# Reshaping a minibinder against a ferric uptake regulator

The starting design was an 85-residue minibinder that laid its second and third helices against a largely helical patch of a Fur-family ferric uptake regulator from Thermodesulfobacteriota.

Target sequence: MDKNEIEERMHALLQACSDAGARLTPQRIEIFREVVESEEHPDAEMIYQRVRERLATVSLDTVYRTLWWLAGLGLVATVGPAKESTRFDANLTRHHHFVCVRCGLTRDFYSRDLDNLELPASVAAIGSIERTQVEVKGICHACAERQKSEVPASQGEPGQA

Starting binder: NRLSEELGVRVEVEQLGPDLLLAVIRVNGFVIEVESPPDRMSRAFQRQVFANRHLMTEEQRKAAFVEFDLAMDEIEDRIERERRQ

Backbone model:
Amino acid sequence: MDKNEIEERMHALLQACSDAGARLTPQRIEIFREVVESEEHPDAEMIYQRVRERLATVSLDTVYRTLWWLAGLGLVATVGPAKESTRFDANLTRHHHFVCVRCGLTRDFYSRDLDNLELPASVAAIGSIERTQVEVKGICHACAERQKSEVPASQGEPGQA
Amino acid sequence: NRLSEELGVRVEVEQLGPDLLLAVIRVNGFVIEVESPPDRMSRAFQRQVFANRHLMTEEQRKAAFVEFDLAMDEIEDRIERERRQ
């Protein structure tokens, strides 16, 4: 996200706070900034660790409250099930995710073909479809390289059956 | 606030004891209660909204989090004023 997009997002935060009658605090600004500036889709714990480096008095519960408040205002989207480990995504454009199952690296990618997936009728029979998004799970190149360098010098104990 | 009234969602927070809050969600004729210490209330609130998501539309769930934030600000301000007096 470039500098102009970040400024537009910060203006949207100011407007949403005004419309909701909510307080805009330095902690909330920094929490939102962390989501907007991240190329990862951080969870509350990751945001908490990063924000406390500059704002030592922030609590984890304040970070949770702020993130779900931002999601409620439509300023961020959620990734995955609504749990304590929910990740937050400031990219509101149509996109998809690659997720590394080893390190949690998450990256946006774009595909018109995946945007236009035809869903089987069995999905529509469950309920109204609000959004679709593809998640590709794999092993990123950095984790694959680390695995190669971790090959033991001695044979591990193979099962003799 | 005005948006929550249009969606029929009300969230109130009150103090039950020195380290215990109660949040109450009223939506579509249902009442959802959440008891928690203050430092865990946001996580407890989110879990109860999720567990009861079938009673609410997505827009109502979003409004519940916005209303929760306002209610928490109010109760925190009240507690702080009482300590300063």

All structures and binding effects here were computed, and none was tested by experiment.

Binder helix 2 ran from target Asp61 past target Trp68 to the loop bearing target Ala82 and Glu84. Helix 3 set hydrophobic side chains against target Trp68, Gly72 and Leu73, and acidic ones against target Arg23, Arg28 and Arg65. Each trial changed the baseline, the best design up to that point. Residues belong to the binder unless marked as the target's.

## Trial 1: glutamate in place of Asp39, glycine in place of Ser42

Asp39, in a loop, grazed target Asp61. On helix 2, Ser42 hydrogen-bonded to that aspartate through both backbone and side chain, and leaned on target Arg65. The variant scored far below the baseline and could not be placed reliably. Losing the hydroxyl and gaining glycine's flexibility may have loosened this end of the helix.

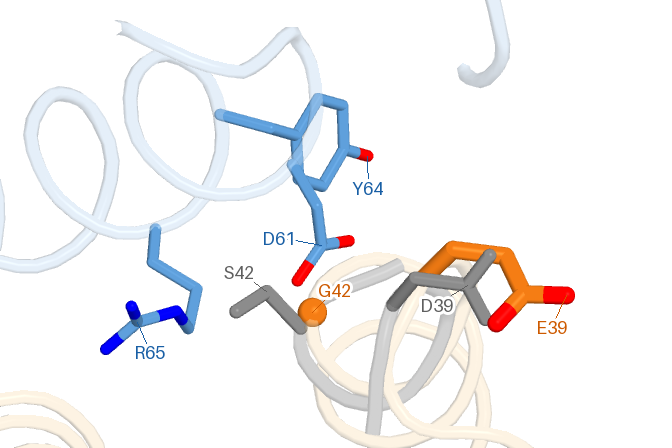
Glycine in place of Ser42 and glutamate in place of Asp39, with old side chains gray, new ones orange, and target Asp61, Tyr64 and Arg65 blue. These views use one predicted model apiece and draw its polar contacts as dashes; the text goes by what most predictions agree on, which may be fewer bonds.

## Trial 2: serine in place of Asp69, lysine in place of Met72

On helix 3, Asp69 formed salt bridges with target Arg28 and Arg65 and hydrogen-bonded to target Trp69, while Met72 rested against target Arg65. The changes were predicted to be strongly deleterious. No dependable pose emerged, plausibly because they removed an acid and added a positive charge beside the arginines.

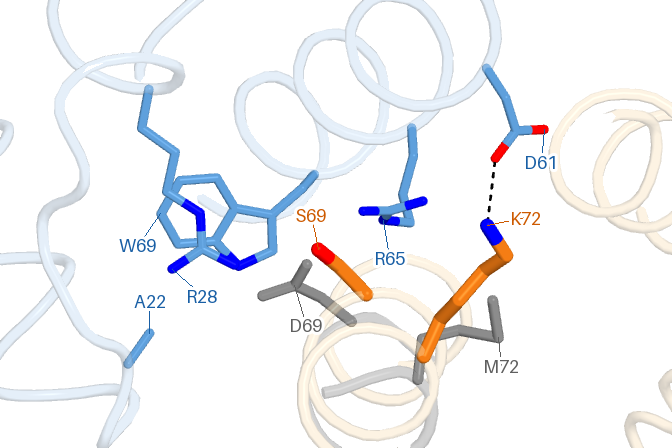
Serine in place of Asp69 and lysine in place of Met72, near target Arg28, Arg65 and Trp69.

## Trial 3: glutamate in place of Asp39, glycine in place of Ser42, asparagine in place of Asp69

Asp39 and Ser42 faced target Asp61, and Asp69 bridged target Arg28 and Arg65. This combination came out ahead in the prediction and became the baseline. Glu39 still grazed target Asp61, and Gly42 kept the backbone hydrogen bond to it. Asn69 hydrogen-bonded to target Arg28 and lay against target Trp69.

Only the asparagine distinguished this variant from trial 1, so it accounted for the recovery in that background. A neutral amide may be cheaper to bury beside a tryptophan than a carboxylate, while still accepting hydrogen bonds from arginine.

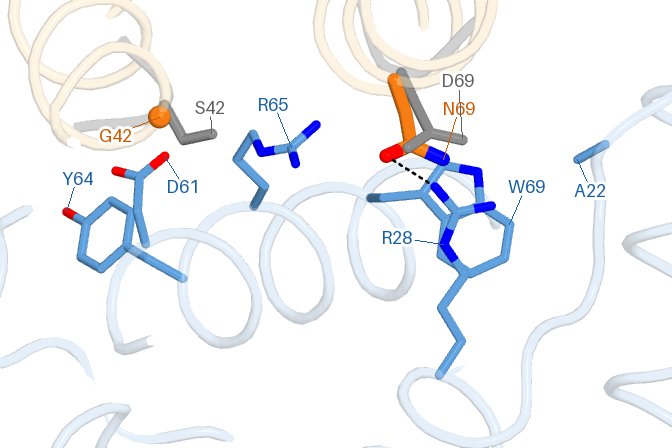
Asparagine in place of Asp69 and glycine in place of Ser42, with target Arg28, Asp61, Arg65 and Trp69.

## Trial 4: aspartate in place of Phe68, isoleucine in place of Leu70

Along helix 3, Phe68 lay against target Arg65 and Leu70 against target Ala22. The pair scored far below the baseline, with no trustworthy placement. Aspartate could in principle pair with arginine, but losing the ring's flat surface, or adding a β-branched residue to the helix, may have cost more.

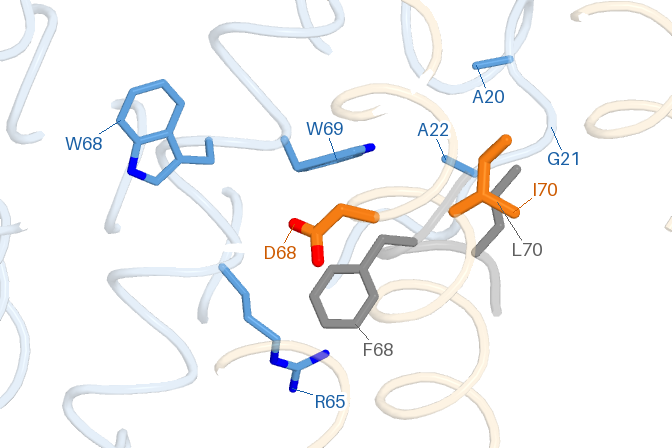
Isoleucine in place of Leu70 and aspartate in place of Phe68, overlaid on the earlier pose near target Ala22 and Arg65.

## Trial 5: leucine in place of Phe50, arginine in place of Asp73, glutamine in place of Glu76

Phe50 on helix 2 touched target Ala82, while Asp73 and Glu76 on helix 3 paired with target Arg28 and Arg65, respectively. The prediction put this variant far behind and left its pose uncertain. Reversing one charge and erasing another opposite the arginines was the likeliest problem, though the leucine could have contributed.

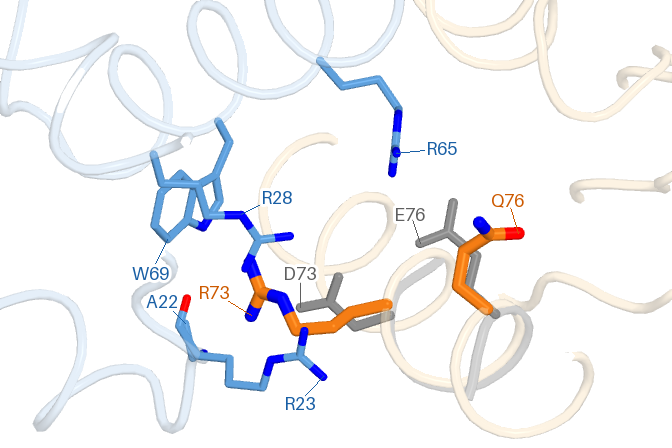
Arginine in place of Asp73 and glutamine in place of Glu76, overlaid on the earlier pose beside target Arg23, Arg28 and Arg65.

## Trial 6: aspartate in place of Asn69, alanine in place of Leu70

Asn69 engaged target Arg28 and Trp69, and Leu70 covered target Ala22. These changes were predicted to be strongly deleterious, and no convincing complex formed. Restoring aspartate recreated the trial 1 sequence apart from the alanine, so the shorter side chain at position 70 need not have been responsible.

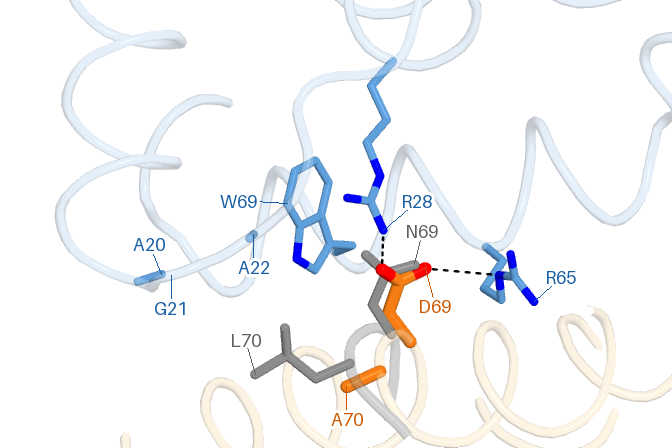
Aspartate in place of Asn69 and alanine in place of Leu70, near target Ala22, Arg28 and Trp69.

## Trial 7: proline in place of Gln46, arginine in place of Lys62

Gln46 on helix 2 hydrogen-bonded to target Tyr64 and rested on both that ring and target Trp68. Lys62 on helix 3 touched target Gly72. The variant scored above the baseline and replaced it.

Pro46 gave up the tyrosine but stayed against target Trp68, which Phe50 now reached too, and Arg62 kept the lysine's contact. Proline often disrupts helices, but near the start of this one its compact ring may have fitted well against the indole. Neither change was tested alone.

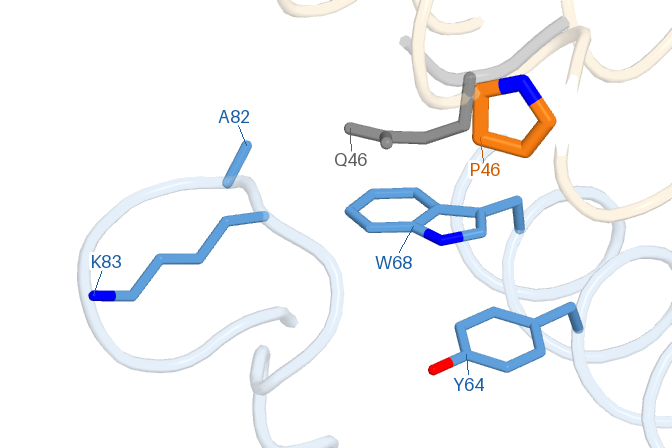
Proline in place of Gln46, beside target Tyr64 and Trp68.

## Trial 8: asparagine in place of Phe50, histidine in place of Phe68

Phe50 contacted target Trp68, Ala82 and Lys83, and Phe68 flanked target Arg65. The pair was predicted to be roughly neutral, and the baseline stood. Asn50 retained only target Ala82, and His68 just skimmed the arginine. These thinner contacts did not explain the even result.

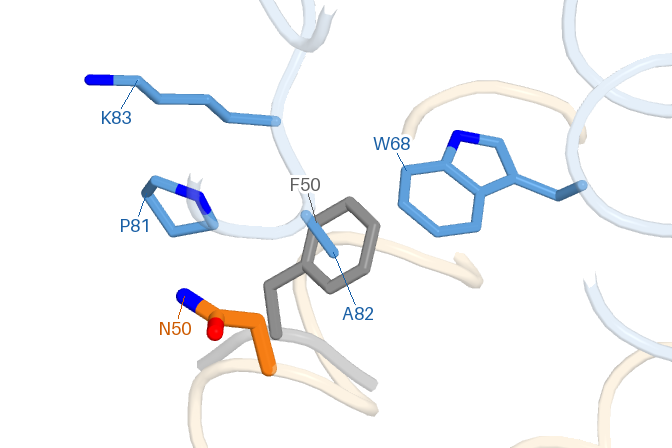
Asparagine in place of Phe50, with target Trp68, Ala82 and Lys83.

## Trial 9: lysine in place of Glu39, methionine in place of Phe65, leucine in place of Phe68

Glu39 brushed target Asp61, while Phe65 and Phe68 on helix 3 met target Trp68 and Arg65, respectively. The variant came out far behind in the prediction. Lys39 and Met65 kept the old contacts, but Leu68 had no stable partner. Elsewhere, Met41 took over from Arg43 in backbone bonding to target Asp61, and Phe50 exchanged target Trp68 for target Pro81. Removing both rings may have let the binder shift.

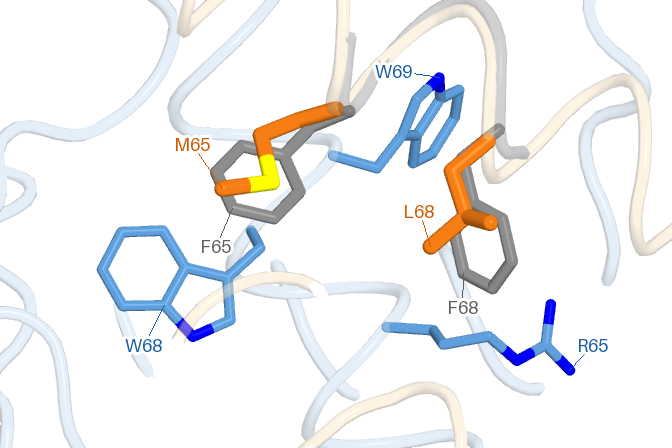
Methionine in place of Phe65 and leucine in place of Phe68, near target Arg65, Trp68 and Trp69.

## Trial 10: tyrosine in place of Leu20, aspartate in place of Glu59

Neither Leu20 on strand 2 nor Glu59 on helix 3 consistently touched the target. The variant scored far below the baseline. The new residues also lacked stable target contacts, so the interface offered no explanation, although an effect on the binder's fold was possible.

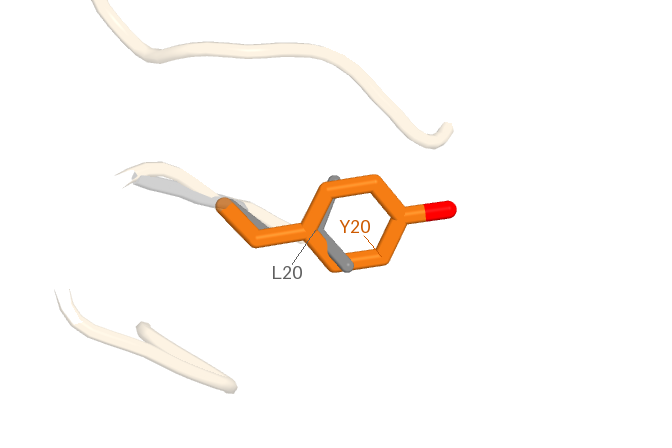
Tyrosine in place of Leu20, with no target residue close enough to draw.

## Trial 11: tyrosine in place of Phe50, lysine in place of Glu76

Phe50 sat among target Trp68, Ala82 and Lys83, and Glu76 paired with target Arg65. The predicted effect was strongly deleterious. Lys76 put a positive charge beside that arginine, which also lost its salt bridge to Asp73, while Tyr50 touched only target Pro81 and Ala82. Repulsion seemed a likely cause, but could not be separated from the tyrosine's effect.

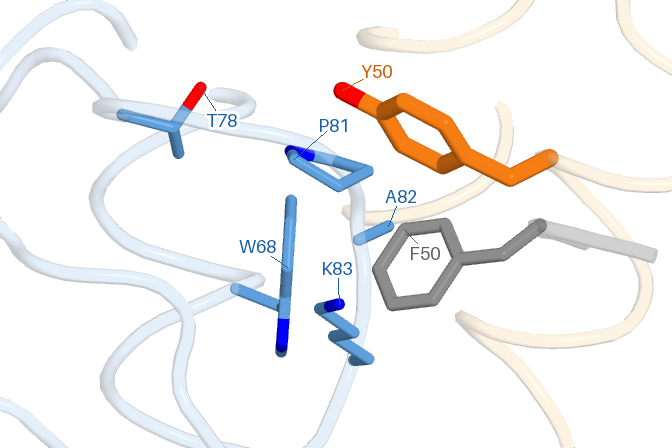
Tyrosine in place of Phe50, with target Trp68, Pro81, Ala82 and Lys83.

## Trial 12: glutamine in place of Arg40, methionine in place of Arg43, glutamine in place of Arg62

Loop residue Arg40 grazed target Asp61. Arg43 on helix 2 made a backbone hydrogen bond to that aspartate and leaned on target Tyr64, and Arg62 touched target Gly72. The variant scored about level with the baseline and was not kept. All those contacts survived, and Met43 added packing against target Leu60 and Asp61, suggesting that these interactions depended little on positive charge.

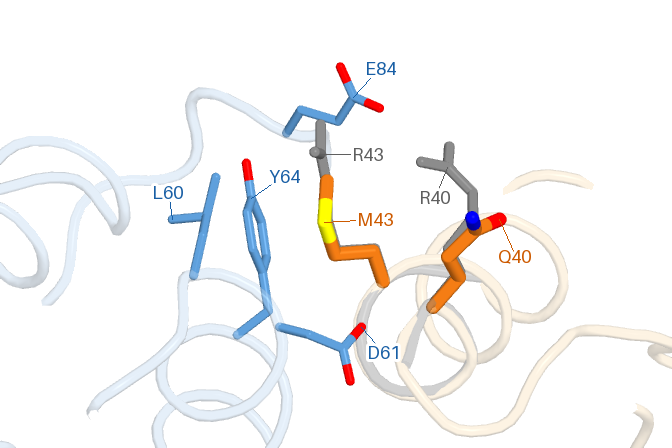
Methionine in place of Arg43 and glutamine in place of Arg40, near target Leu60, Asp61 and Tyr64.

## Trial 13: glutamate in place of Arg53, isoleucine in place of Phe68, aspartate in place of Glu76

Arg53 on helix 2 had no regular target partner, whereas Phe68 and Glu76 both engaged target Arg65. This set came out behind in the prediction. Asp76 preserved the salt bridge and Glu53 stayed clear of the target, but Ile68 lost the arginine. That missing contact was a plausible cause.

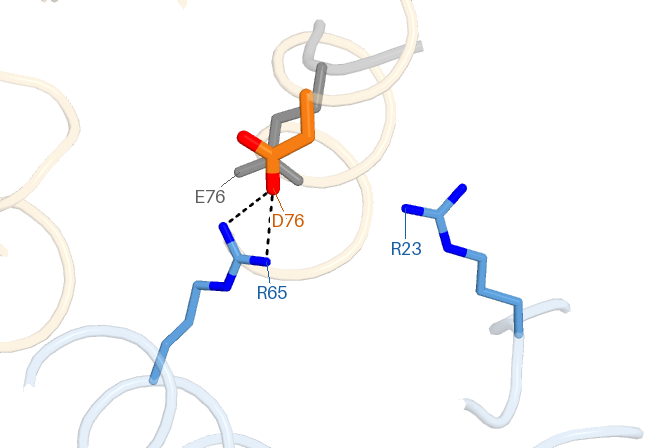
Aspartate in place of Glu76, with target Arg23 and Arg65.

## Trial 14: glutamine in place of Arg62, valine in place of Leu70

Arg62 rested on target Gly72 and Leu70 on target Ala22. The variant scored below the baseline. Gln62 held its contact, as in the neutral trial 12, whereas Val70 no longer reliably reached the target. Valine was probably too short.

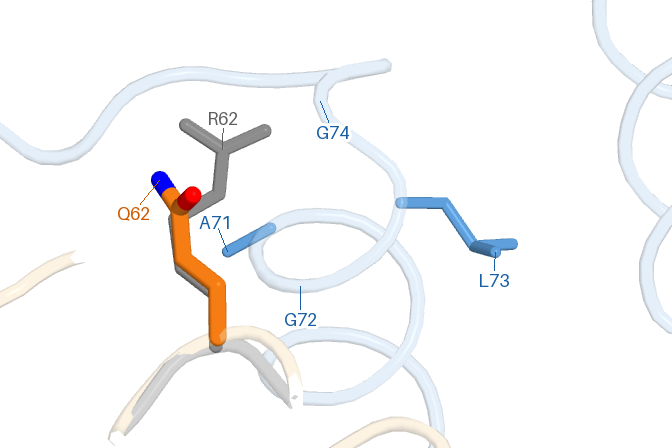
Glutamine in place of Arg62, beside target Gly72 and Leu73.

## Trial 15: glutamine in place of Asn1, phenylalanine in place of Asn69

The terminal Asn1 made no lasting target contact, while Asn69 hydrogen-bonded to target Arg28 and Arg65 and touched target Trp69. The changes were predicted to be strongly deleterious. Gln1 remained uninvolved. Phe69 met the asparagine's partners without hydrogen bonds, Asp73 lost target Arg23 and Arg65, and Arg43 lost its backbone bond to target Asp61. The bulky ring probably disrupted the polar network.

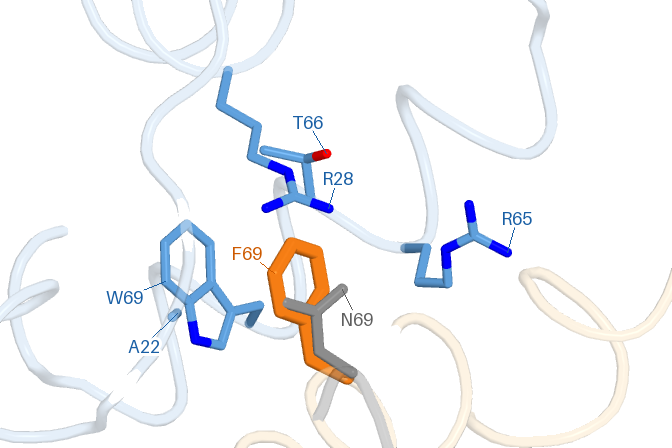
Phenylalanine in place of Asn69, among target Arg28, Arg65 and Trp69.

## Trial 16: asparagine in place of Arg47, glutamine in place of Asp77

Salt bridges joined Arg47 on helix 2 to target Glu84, and Asp77 on helix 3 to target Arg23. The prediction placed this variant behind. Asn47 scarcely reached the glutamate, and Gln77 merely rested against the arginine, which Asp73 no longer touched. The lost charge pairing probably mattered, though each bridge's share was unresolved.

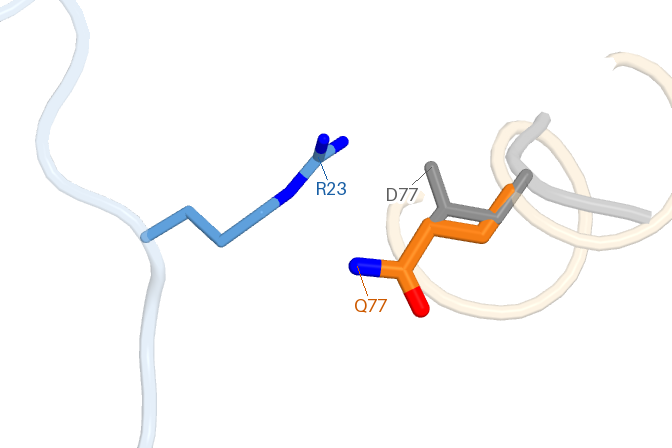
Glutamine in place of Asp77, beside target Arg23.

## Trial 17: glutamate in place of Gly17, asparagine in place of Phe50

Gly17 on strand 1 had no persistent target contact, and Phe50 met target Trp68, Ala82 and Lys83. The variant scored above the baseline and was carried forward. Glu17 stayed off the interface, while Asn50 touched target Trp68 and Ala82.

The contacts did not explain the gain. The same asparagine was part of a neutral pair in trial 8, so His68 may have masked a benefit there, or Glu17 may have helped indirectly here.

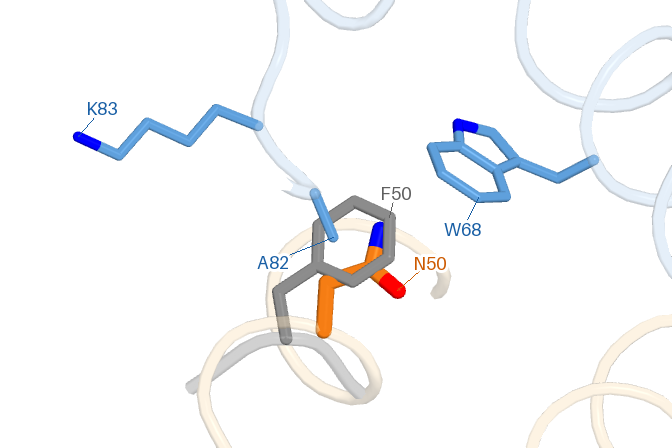
Asparagine in place of Phe50, near target Trp68, Ala82 and Lys83.

## Trial 18: tyrosine in place of Glu59, arginine in place of Met72

Glu59 lacked a stable target partner, and Met72 lay along target Arg65. The pair came out far behind in the prediction, without a reliable pose. As with lysine in trial 2, a positive charge at position 72 may have repelled the arginine, although both trials included another change.

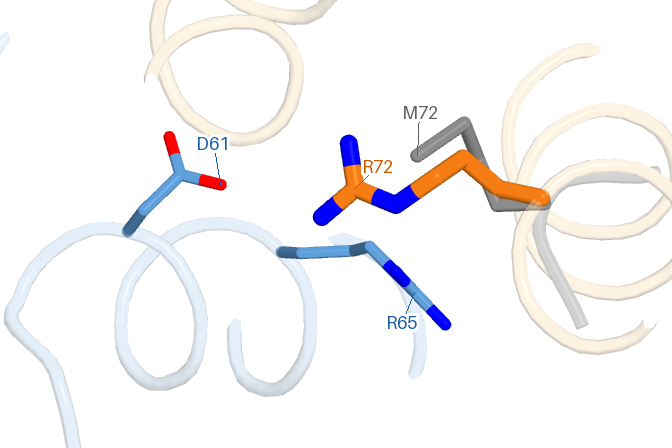
Arginine in place of Met72, overlaid on the earlier pose near target Asp61 and Arg65.

## The final design and what the target favors

The best design came from trial 17 and scored far above the start, with a confidently predicted interface. It carried Glu17, Glu39, Gly42, Pro46, Asn50, Arg62 and Asn69.

Final binder: NRLSEELGVRVEVEQLEPDLLLAVIRVNGFVIEVESPPERMGRAFPRQVNANRHLMTEEQRRAAFVEFNLAMDEIEDRIERERRQ

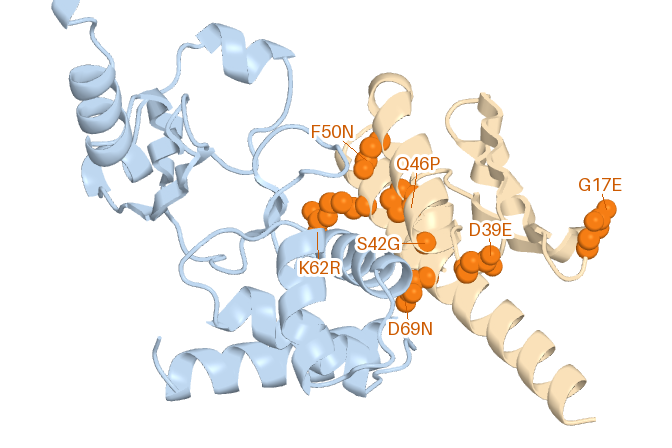
The final complex, with the target pale blue, the binder pale orange and the changed side chains as orange spheres.

On helix 3, the predictions favored meeting target Arg23, Arg28 and Arg65 with acids at binder positions 73, 76 and 77, and with a neutral, hydrogen-bonding asparagine at 69. Around this network they favored nonpolar packing: Phe68 and Met72 against target Arg65, Phe65 against target Trp68, and a leucine at 70 to reach target Ala22. Val66, never varied, covered target Gly72 and Leu73.

On helix 2, the favored arrangement had backbone hydrogen bonds from positions 42 and 43 to target Asp61, compact residues at 46 and 50 beside target Trp68, and Arg47 paired with target Glu84. Positions 40, 43 and 62 tolerated uncharged replacements together.

The predictions disfavored variants with positive charges at 72, 73 or 76, a bulky ring at 69, nonaromatic residues at 65 or 68, or shorter or β-branched residues at 70. Because the changes came in groups, most of these preferences remained inferences, with asparagine at 69 the most directly supported.